Q: The target is a putative acetyltransferase from Desulfovibrionaceae: MNIEHGTQHDYEEIIKVWEASVRATHAFVPEEYIQELRALILNSALPAVDVYLIKDQADNIMGFMGISGEMLEMLFIAPEHFRKGLGKALTTYAVDTCGVTKVDVNEQNPEAHKFYLAQGFKVTRRSPTDGMGKPYPILHMERCR

The starting design is a 63-residue minibinder: MEFRDLTPEEKVERFLEWMRERGVEVPEAMREPLREHFAEDHTPESGLLFYLRNLPDEFKKRQ

The predicted pose of the binder on its target:
Amino acid sequence: MNIEHGTQHDYEEIIKVWEASVRATHAFVPEEYIQELRALILNSALPAVDVYLIKDQADNIMGFMGISGEMLEMLFIAPEHFRKGLGKALTTYAVDTCGVTKVDVNEQNPEAHKFYLAQGFKVTRRSPTDGMGKPYPILHMERCR
Amino acid sequence: MEFRDLTPEEKVERFLEWMRERGVEVPEAMREPLREHFAEDHTPESGLLFYLRNLPDEFKKRQ
């Protein structure tokens, strides 16, 4: 496995990984919605973060992450590579090499919450949920190093 | 007026309009979490990253 810095040259392959991952985890996302989000990610999200790639020996992107300052903003793994420790490898690199200390997780996503707990992050603050609509309770997690 | 000079409430409205112009409707329930997010001096692109981490539940389940 190899982790390296990504550039604009990688964006088209990155977006395919993102799309495959989302379709695997969000089976009911509308097709037109995917296309709208692809454009937003390519034009706005990816340029706003420092991108890192985890590649196989054939130089194919298996997963990627996006970092802004001390914050891990994005982490996506291609579905055929789920449960191979790639998320752990990327997160370890983010903490040890990139200086990441923070990640936000929706409390209603227990898999992500468990994952970051296992990586040594702990909840330091929980966002309020007092609106009239369905709440999005956000767990703000930090890791000291 | 720069995004950073807006109140958190104004940032939410600006962000929602920006998303709507691009064909993405942000769930009503996400407004308050976004307001708190923007109260912490985050960039406008950080709102998109927030949305991407918190895709609506209906995309995971049949209606």
């Amino acid at each position: 496995m190899n982790i390296e810095h990504g550039t604009q040259h990688d964006y088209e392959e990155i977006i395919k990984v993102w799309e495959a991952s989302v379709r695997a985890t969000h089976a009911f996302v509308p097709e037109e919605y995917i296309q709208e989000l692809r454009a937003l990610i390519l034009n706005s999200a990816l340029p706003a973060v420092d991108v890192y790639l985890i590649k196989d020996q054939a130089d194919n992107i298996m997963g990627f992450m996006g970092i802004s300052g001390e914050m891990l903003e994005m982490l996506f793994i291609a579905p055929e590579h789920f449960r191979k420790g790639l998320g752990k490898a990327l997160t370890t690199y983010a903490v040890d090499t990139c200086g990441v200390t923070k990640v936000d997780v929706n409390e209603q996503n227990p898999e992500a919450h468990k994952f970051y707990l296992a990586q040594g992050f702990k909840v330091t603050r929980r966002s309020p949920t007092d609106g009239m609509g369905k709440p999005y309770p956000i767990l703000h997690m930090e890791r000291c190093r | 007026m720069e995004f950073r000079d807006l109140t958190p409430e104004e940032k939410v409205e600006r962000f929602l309009e920006w998303m709507r112009e691009r064909g993405v409707e942000v769930p009503e329930a996400m407004r308050e979490p976004l307001r708190e997010h923007f109260a912490e001096d985050h960039t406008p692109e950080s709102g998109l990253l927030f949305y991407l981490r918190n895709l609506p539940d209906e995309f995971k389940k049949r209606q």

How does it sit?

A: Its third helix lays Leu48, Leu49 and Leu52 against a patch including target Leu40, Ile41 and Ala45. Binder Tyr51 hydrogen-bonds to target Tyr33, and binder Arg53 forms salt bridges with target Glu73 and Asp104. The first helix also covers target Leu40. All structures here, and all gains, losses and neutral effects, are computational estimates rather than measurements.

Q: Binder Ser46 has no steady target contact. Which way does affinity move with lysine in its place?

A: Upward, by prediction, so this variant becomes the template. Lysine hydrogen-bonds to target Ser68, probably thanks to its longer reach, and the pose shifts.

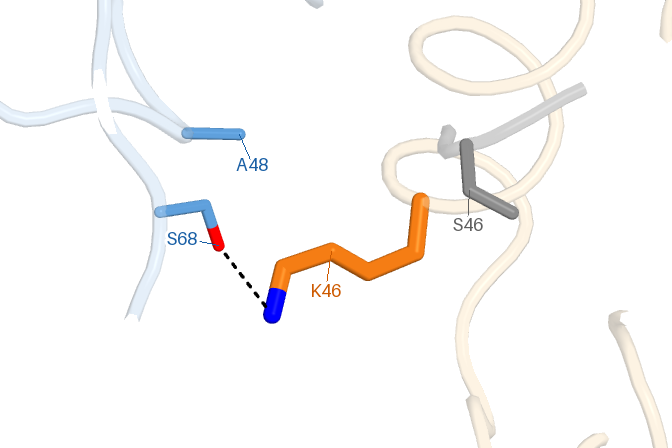
Lysine (orange) in place of Ser46 (gray), with target Ala48 and Ser68 (blue). These views use one predicted model apiece and draw its polar contacts as dashes; the text follows the consensus of the predictions, so the two can differ.

Q: Binder His42, in a loop, also lacks steady contact. Does aspartate in its place compromise binding?

A: Yes, predicted binding weakens. Aspartate finds no partner either, and the pose shifts; local contacts don't explain the loss.

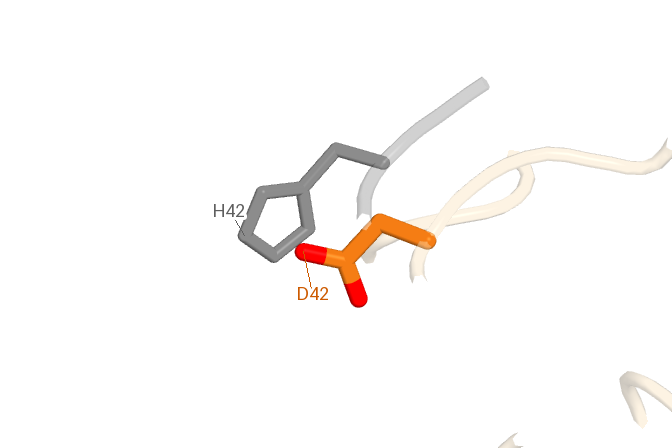
Aspartate in place of His42, with no target residue nearby.

Q: Binder Asn54 touches target Ile138 and shares a backbone hydrogen bond with target Gly131. Is tyrosine in its place positive, negative or null for affinity?

A: Negative, by prediction. Tyrosine keeps target Ile138 and bonds to the backbone of target Tyr136, but the Gly131 bond disappears. Its bulk may force the accompanying shift in pose.

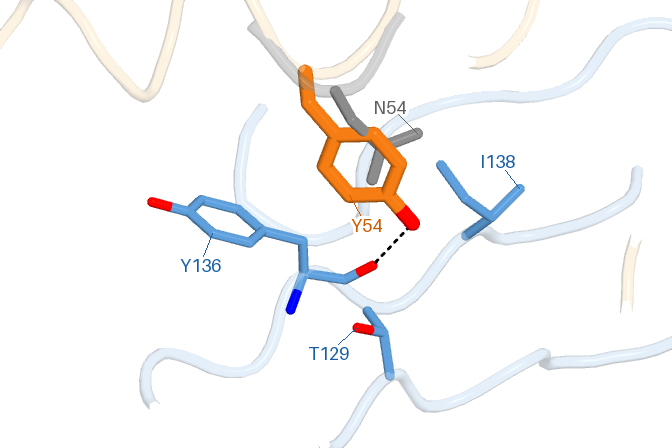
Tyrosine in place of Asn54, poses overlaid, with target Tyr136 and Ile138.

Q: Binder Tyr51 bonds to target Tyr33, and binder Arg53 meets target Met71, Glu73 and Asp104. For tighter binding, is asparagine in place of Tyr51, with valine in place of Arg53, worth synthesizing?

A: No, it is predicted to bind far worse, and no reliable pose emerges. Lost reach and charge are plausible causes, though neither mutation is tested alone.

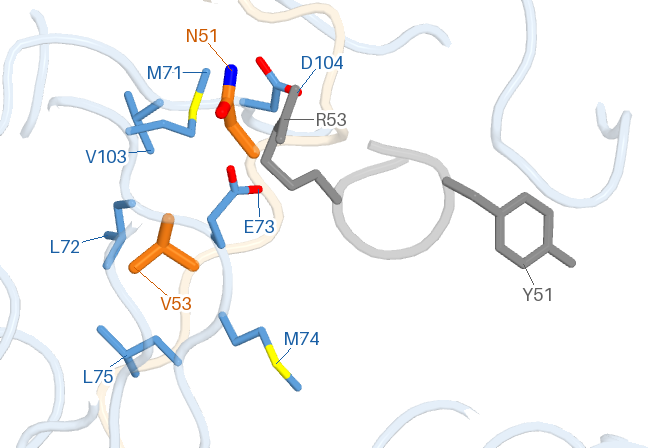
Asparagine and valine in place of Tyr51 and Arg53, laid onto the earlier pose, with target Met71, Glu73 and Asp104.

Q: Binder Pro27 rests against the target loop from Gly131 to Gly133. With methionine in its place, is binding increased, decreased or unchanged?

A: Decreased, as modelled. Methionine leaves that loop and only grazes target Tyr33. Proline's rigidity may help position the binder's own loop.

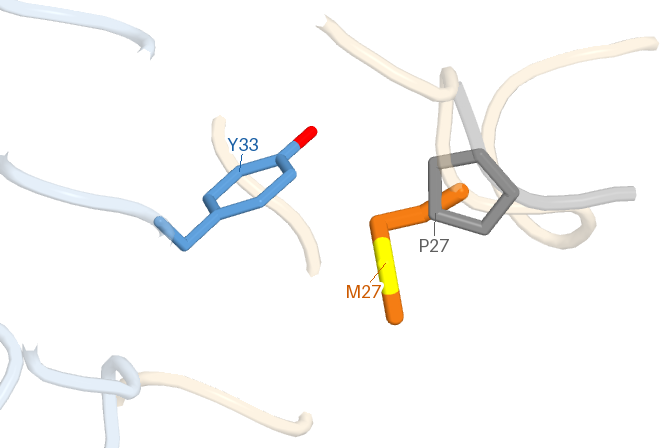
Methionine in place of Pro27, poses overlaid, with target Tyr33.

Q: Binder Glu45 brushes target Ser44 and Ala48, while binder Phe50 brushes target Glu73, Asp104 and Arg125. Would binding suffer with threonine in place of Glu45 and tyrosine in place of Phe50?

A: Yes, predicted binding suffers badly. Threonine keeps the light contacts and tyrosine meets target Ile138, but the shifted pose brings binder Glu32 near target Asp130. Those like charges may repel; neither mutation can be singled out.

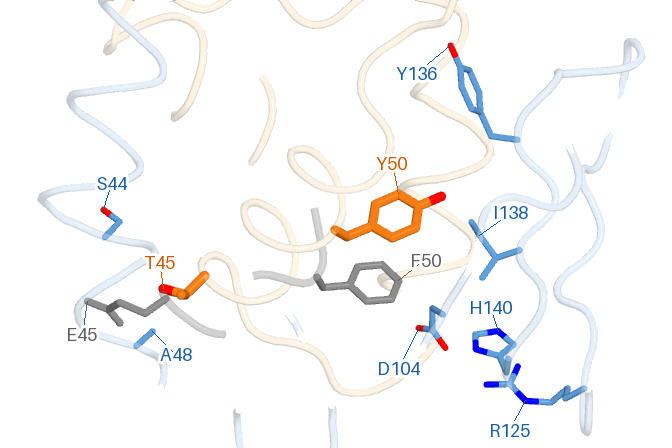
Threonine and tyrosine in place of Glu45 and Phe50, with target Ser44, Ala48 and Ile138.

Q: Binder Lys61, in the tail, leans on target Thr25. Where does affinity go with asparagine in its place?

A: Sharply downward, by prediction. Asparagine skims target Leu75 and Phe76, while binder Trp18 loses target Leu40 and Ser44. That wider rearrangement may be the cost.

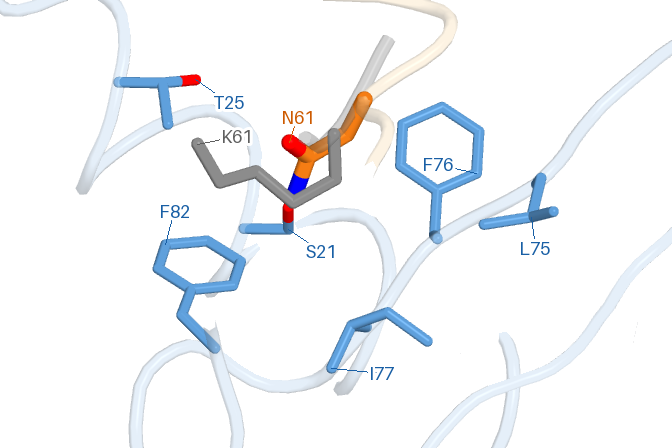
Asparagine in place of Lys61, with target Thr25, Leu75 and Phe76.

Q: Binder Leu49 nestles against target Ala45, Val49 and Glu73; binder Arg62 has no steady partner. Do isoleucine in place of Leu49 and lysine in place of Arg62 compromise binding?

A: Yes, severely, as modelled. Isoleucine trades target Val49 for Met74, lysine stays unengaged, and the pose moves. Branching near the backbone may fit this helix poorly, but the two effects aren't separated.

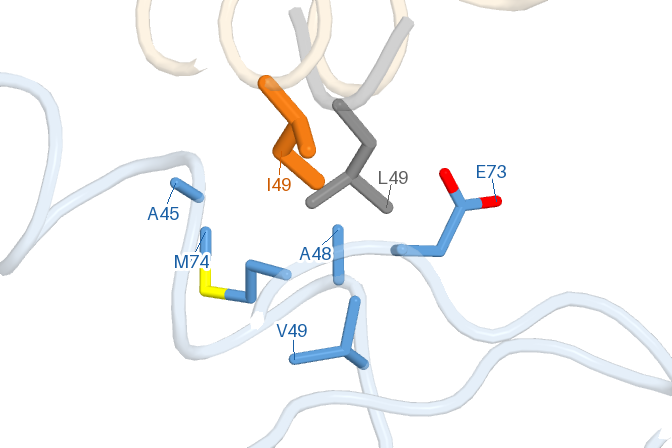
Isoleucine in place of Leu49, with target Ala45, Val49, Glu73 and Met74.

Q: Binder Phe59, in the tail, contacts target Val22, Val29, Tyr33, Leu37 and Met132. How does histidine in its place rate for affinity?

A: Null, most likely: predicted binding is about the same, and the template stays. Histidine holds none of those contacts, suggesting that this ring's packing is dispensable.

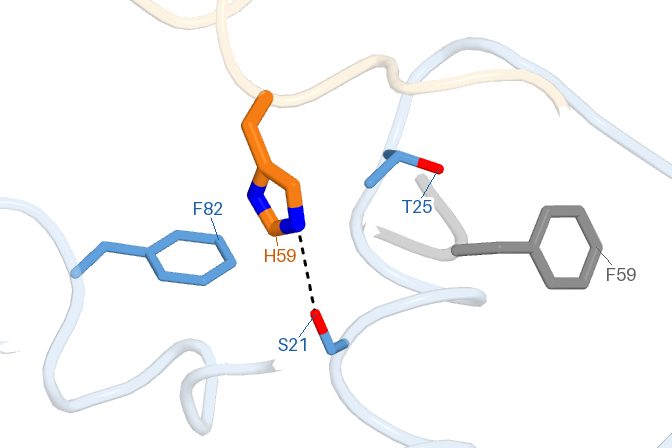
Histidine in place of Phe59, poses overlaid, with target Ser21, Thr25 and Phe82.

Q: Next to that phenylalanine, binder Lys60 grazes target Asn106 and Ile138. Is leucine in place of Phe59, with arginine in place of Lys60, worth making?

A: Yes, tighter binding is predicted, and both mutations join the template. Leucine keeps target Val22, Val29 and Tyr33, while arginine hydrogen-bonds to the backbone of target Asp104. Either the smaller hydrophobic side chain or the new bond could be helping.

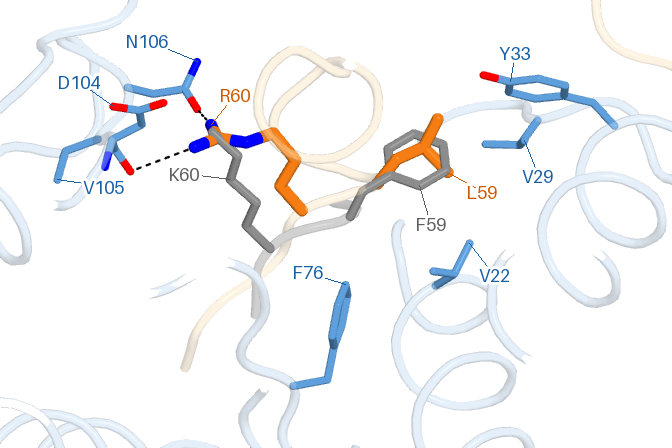
Leucine and arginine in place of Phe59 and Lys60, with target Val22, Val29, Tyr33 and Asp104.

Q: Binder Lys61 now just reaches target Leu75. How would you classify tyrosine in its place?

A: Predicted binding is decreased. Tyrosine settles against target Leu75, while binder Glu45 loses target Ala48, so better local packing may come at a price elsewhere.

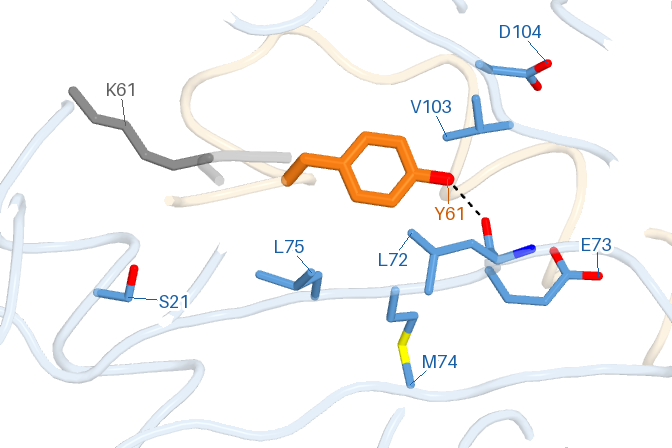
Tyrosine in place of Lys61, with target Met74 and Leu75.

Q: Binder Met30, in the second helix, touches target Gly131. Would binding suffer with leucine in its place?

A: Yes, it is expected to. Leucine keeps that contact, but binder Asn54 and Leu55 lose target Ile138 and Leu37 respectively. Flexible methionine may allow a better overall fit.

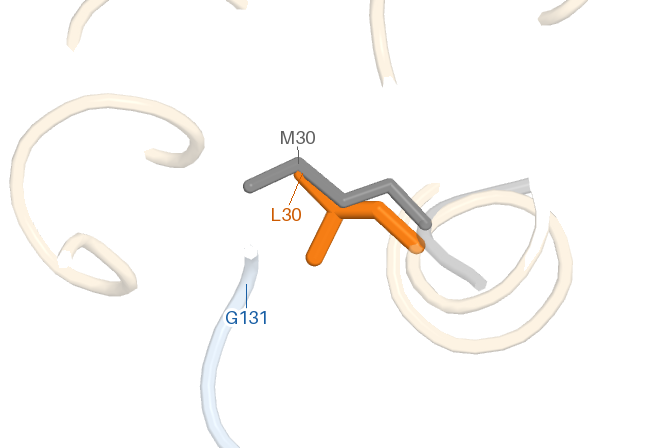
Leucine in place of Met30, with target Gly131.

Q: Binder Asn54 still meets target Gly131 and Ile138, and binder Glu58 lies against target Thr25 and Ala27. Which way does affinity move with methionine in place of Asn54 and leucine in place of Glu58?

A: Downward, as computed. Methionine preserves asparagine's contacts, while the new leucine moves to target Val22, His26 and Phe76. Binder Leu59 loses target Val29 and Tyr33, so tail rearrangement may matter, though either mutation could be responsible.

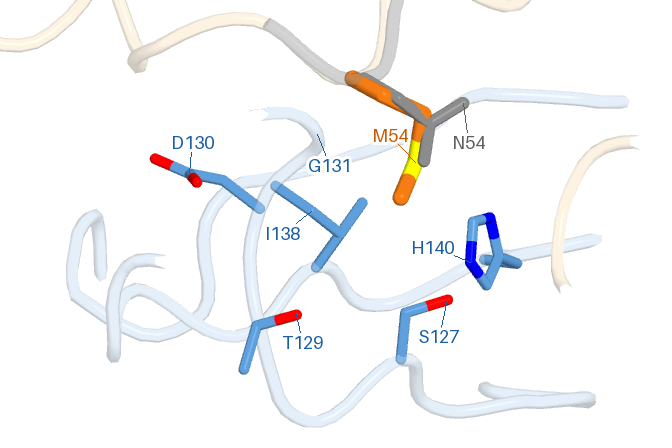
Methionine in place of Asn54, with target Gly131 and Ile138.

Q: Binder Asp41, in a loop, makes no lasting target contact. Does glutamate in its place compromise binding?

A: No, it's a predicted improvement, and it enters the template. Glutamate has no steady partner either, so the contacts leave this gain unexplained.

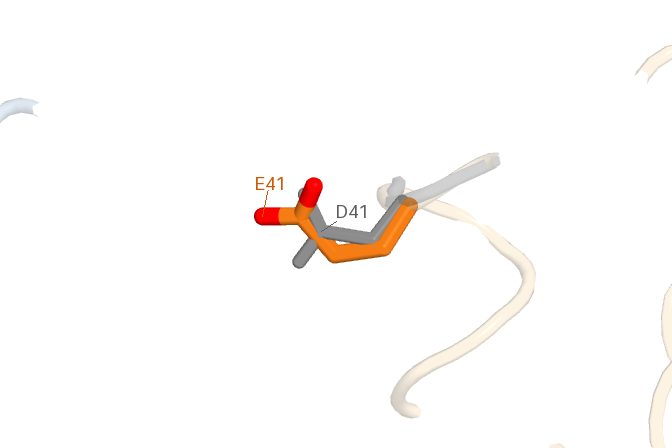
Glutamate in place of Asp41, with no target residue nearby.

Q: Binder Met19, in the first helix, presses on target Leu40. How does alanine in its place rate?

A: Strongly negative for predicted affinity. Alanine loses that contact, probably because it is too short to cover the hydrophobic leucine.

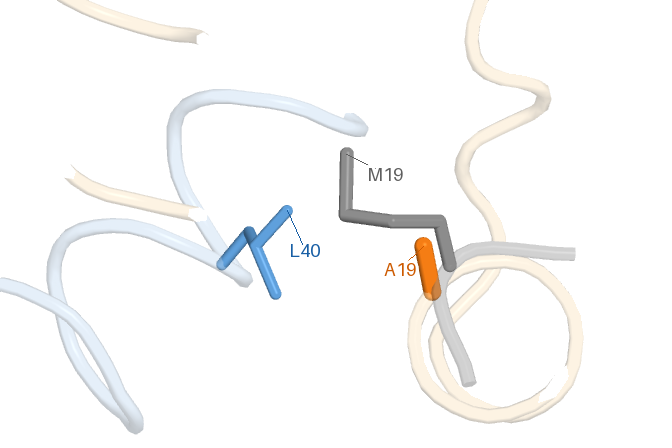
Alanine in place of Met19, with target Leu40.

Q: Binder Leu49 contacts target Ala45, Val49 and Glu73, and binder Gln63 touches target Gly87. Is alanine in place of Leu49, with leucine in place of Gln63, worth synthesizing?

A: No, far weaker binding is expected, with no dependable pose. Alanine may leave a hollow in the interface, although the tail mutation could contribute.

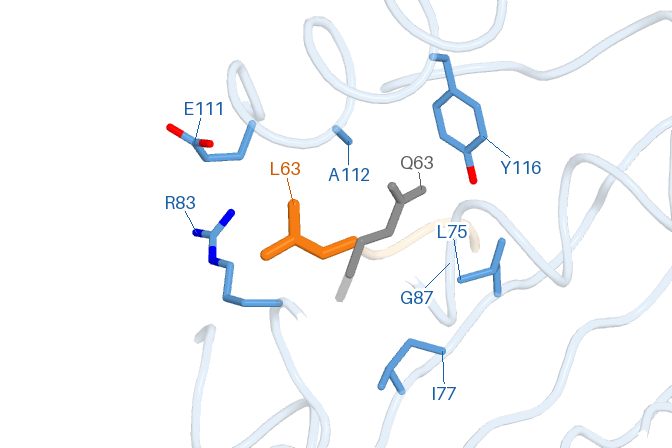
Leucine in place of Gln63, with target Ile77, Gly87 and Tyr116.

Q: With binder Leu49 on that same patch and binder Tyr51 bonded to target Tyr33, how would you classify lysine in place of Leu49 plus valine in place of Tyr51?

A: Predicted binding is greatly decreased, and the binder cannot be placed with confidence. Lysine would bring charge to a largely nonpolar patch, and valine cannot make tyrosine's hydrogen bond; either might account for it.

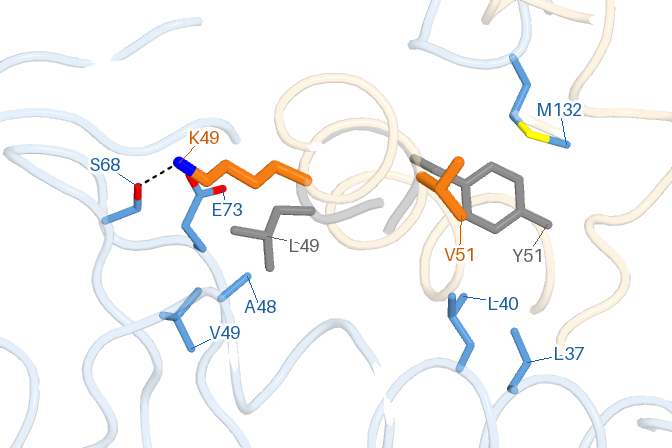
Lysine and valine in place of Leu49 and Tyr51, with target Leu37, Val49 and Glu73.

Q: Which design is best overall?

A: The last template: MEFRDLTPEEKVERFLEWMRERGVEVPEAMREPLREHFAEEHTPEKGLLFYLRNLPDELRKRQ

It carries glutamate in place of Asp41, lysine in place of Ser46, leucine in place of Phe59 and arginine in place of Lys60. It is predicted to bind far better than the start, with a confidently modelled interface.

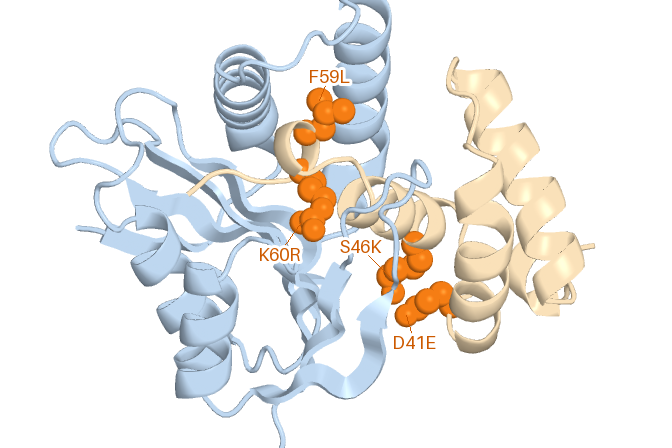
The final complex, target pale blue and binder pale orange, with mutated side chains as orange spheres.

Q: What does this target want from a binder?

A: The predictions favor sizeable hydrophobic side chains over target Leu40, Ile41, Ala45 and Val49, supplied by binder Trp18, Met19, Leu48, Leu49 and Leu52; Met19 has the most direct evidence. They favor polar partners around that patch: binder Lys46 for target Ser68 and, judging from paired mutations, binder Tyr51 for target Tyr33 and positively charged binder Arg53 for target Glu73 and Asp104.

They also favor keeping binder Pro27, Met30 and Asn54 against the target's Gly131 loop, pairing Leu59 with Arg60 beside Lys61 in the binder's tail, and, for unclear reasons, having Glu41 and His42 in the binder. They disfavor shortening binder Met19, combinations that replace binder Leu49 or Tyr51, and new aromatic contacts that cost existing ones elsewhere.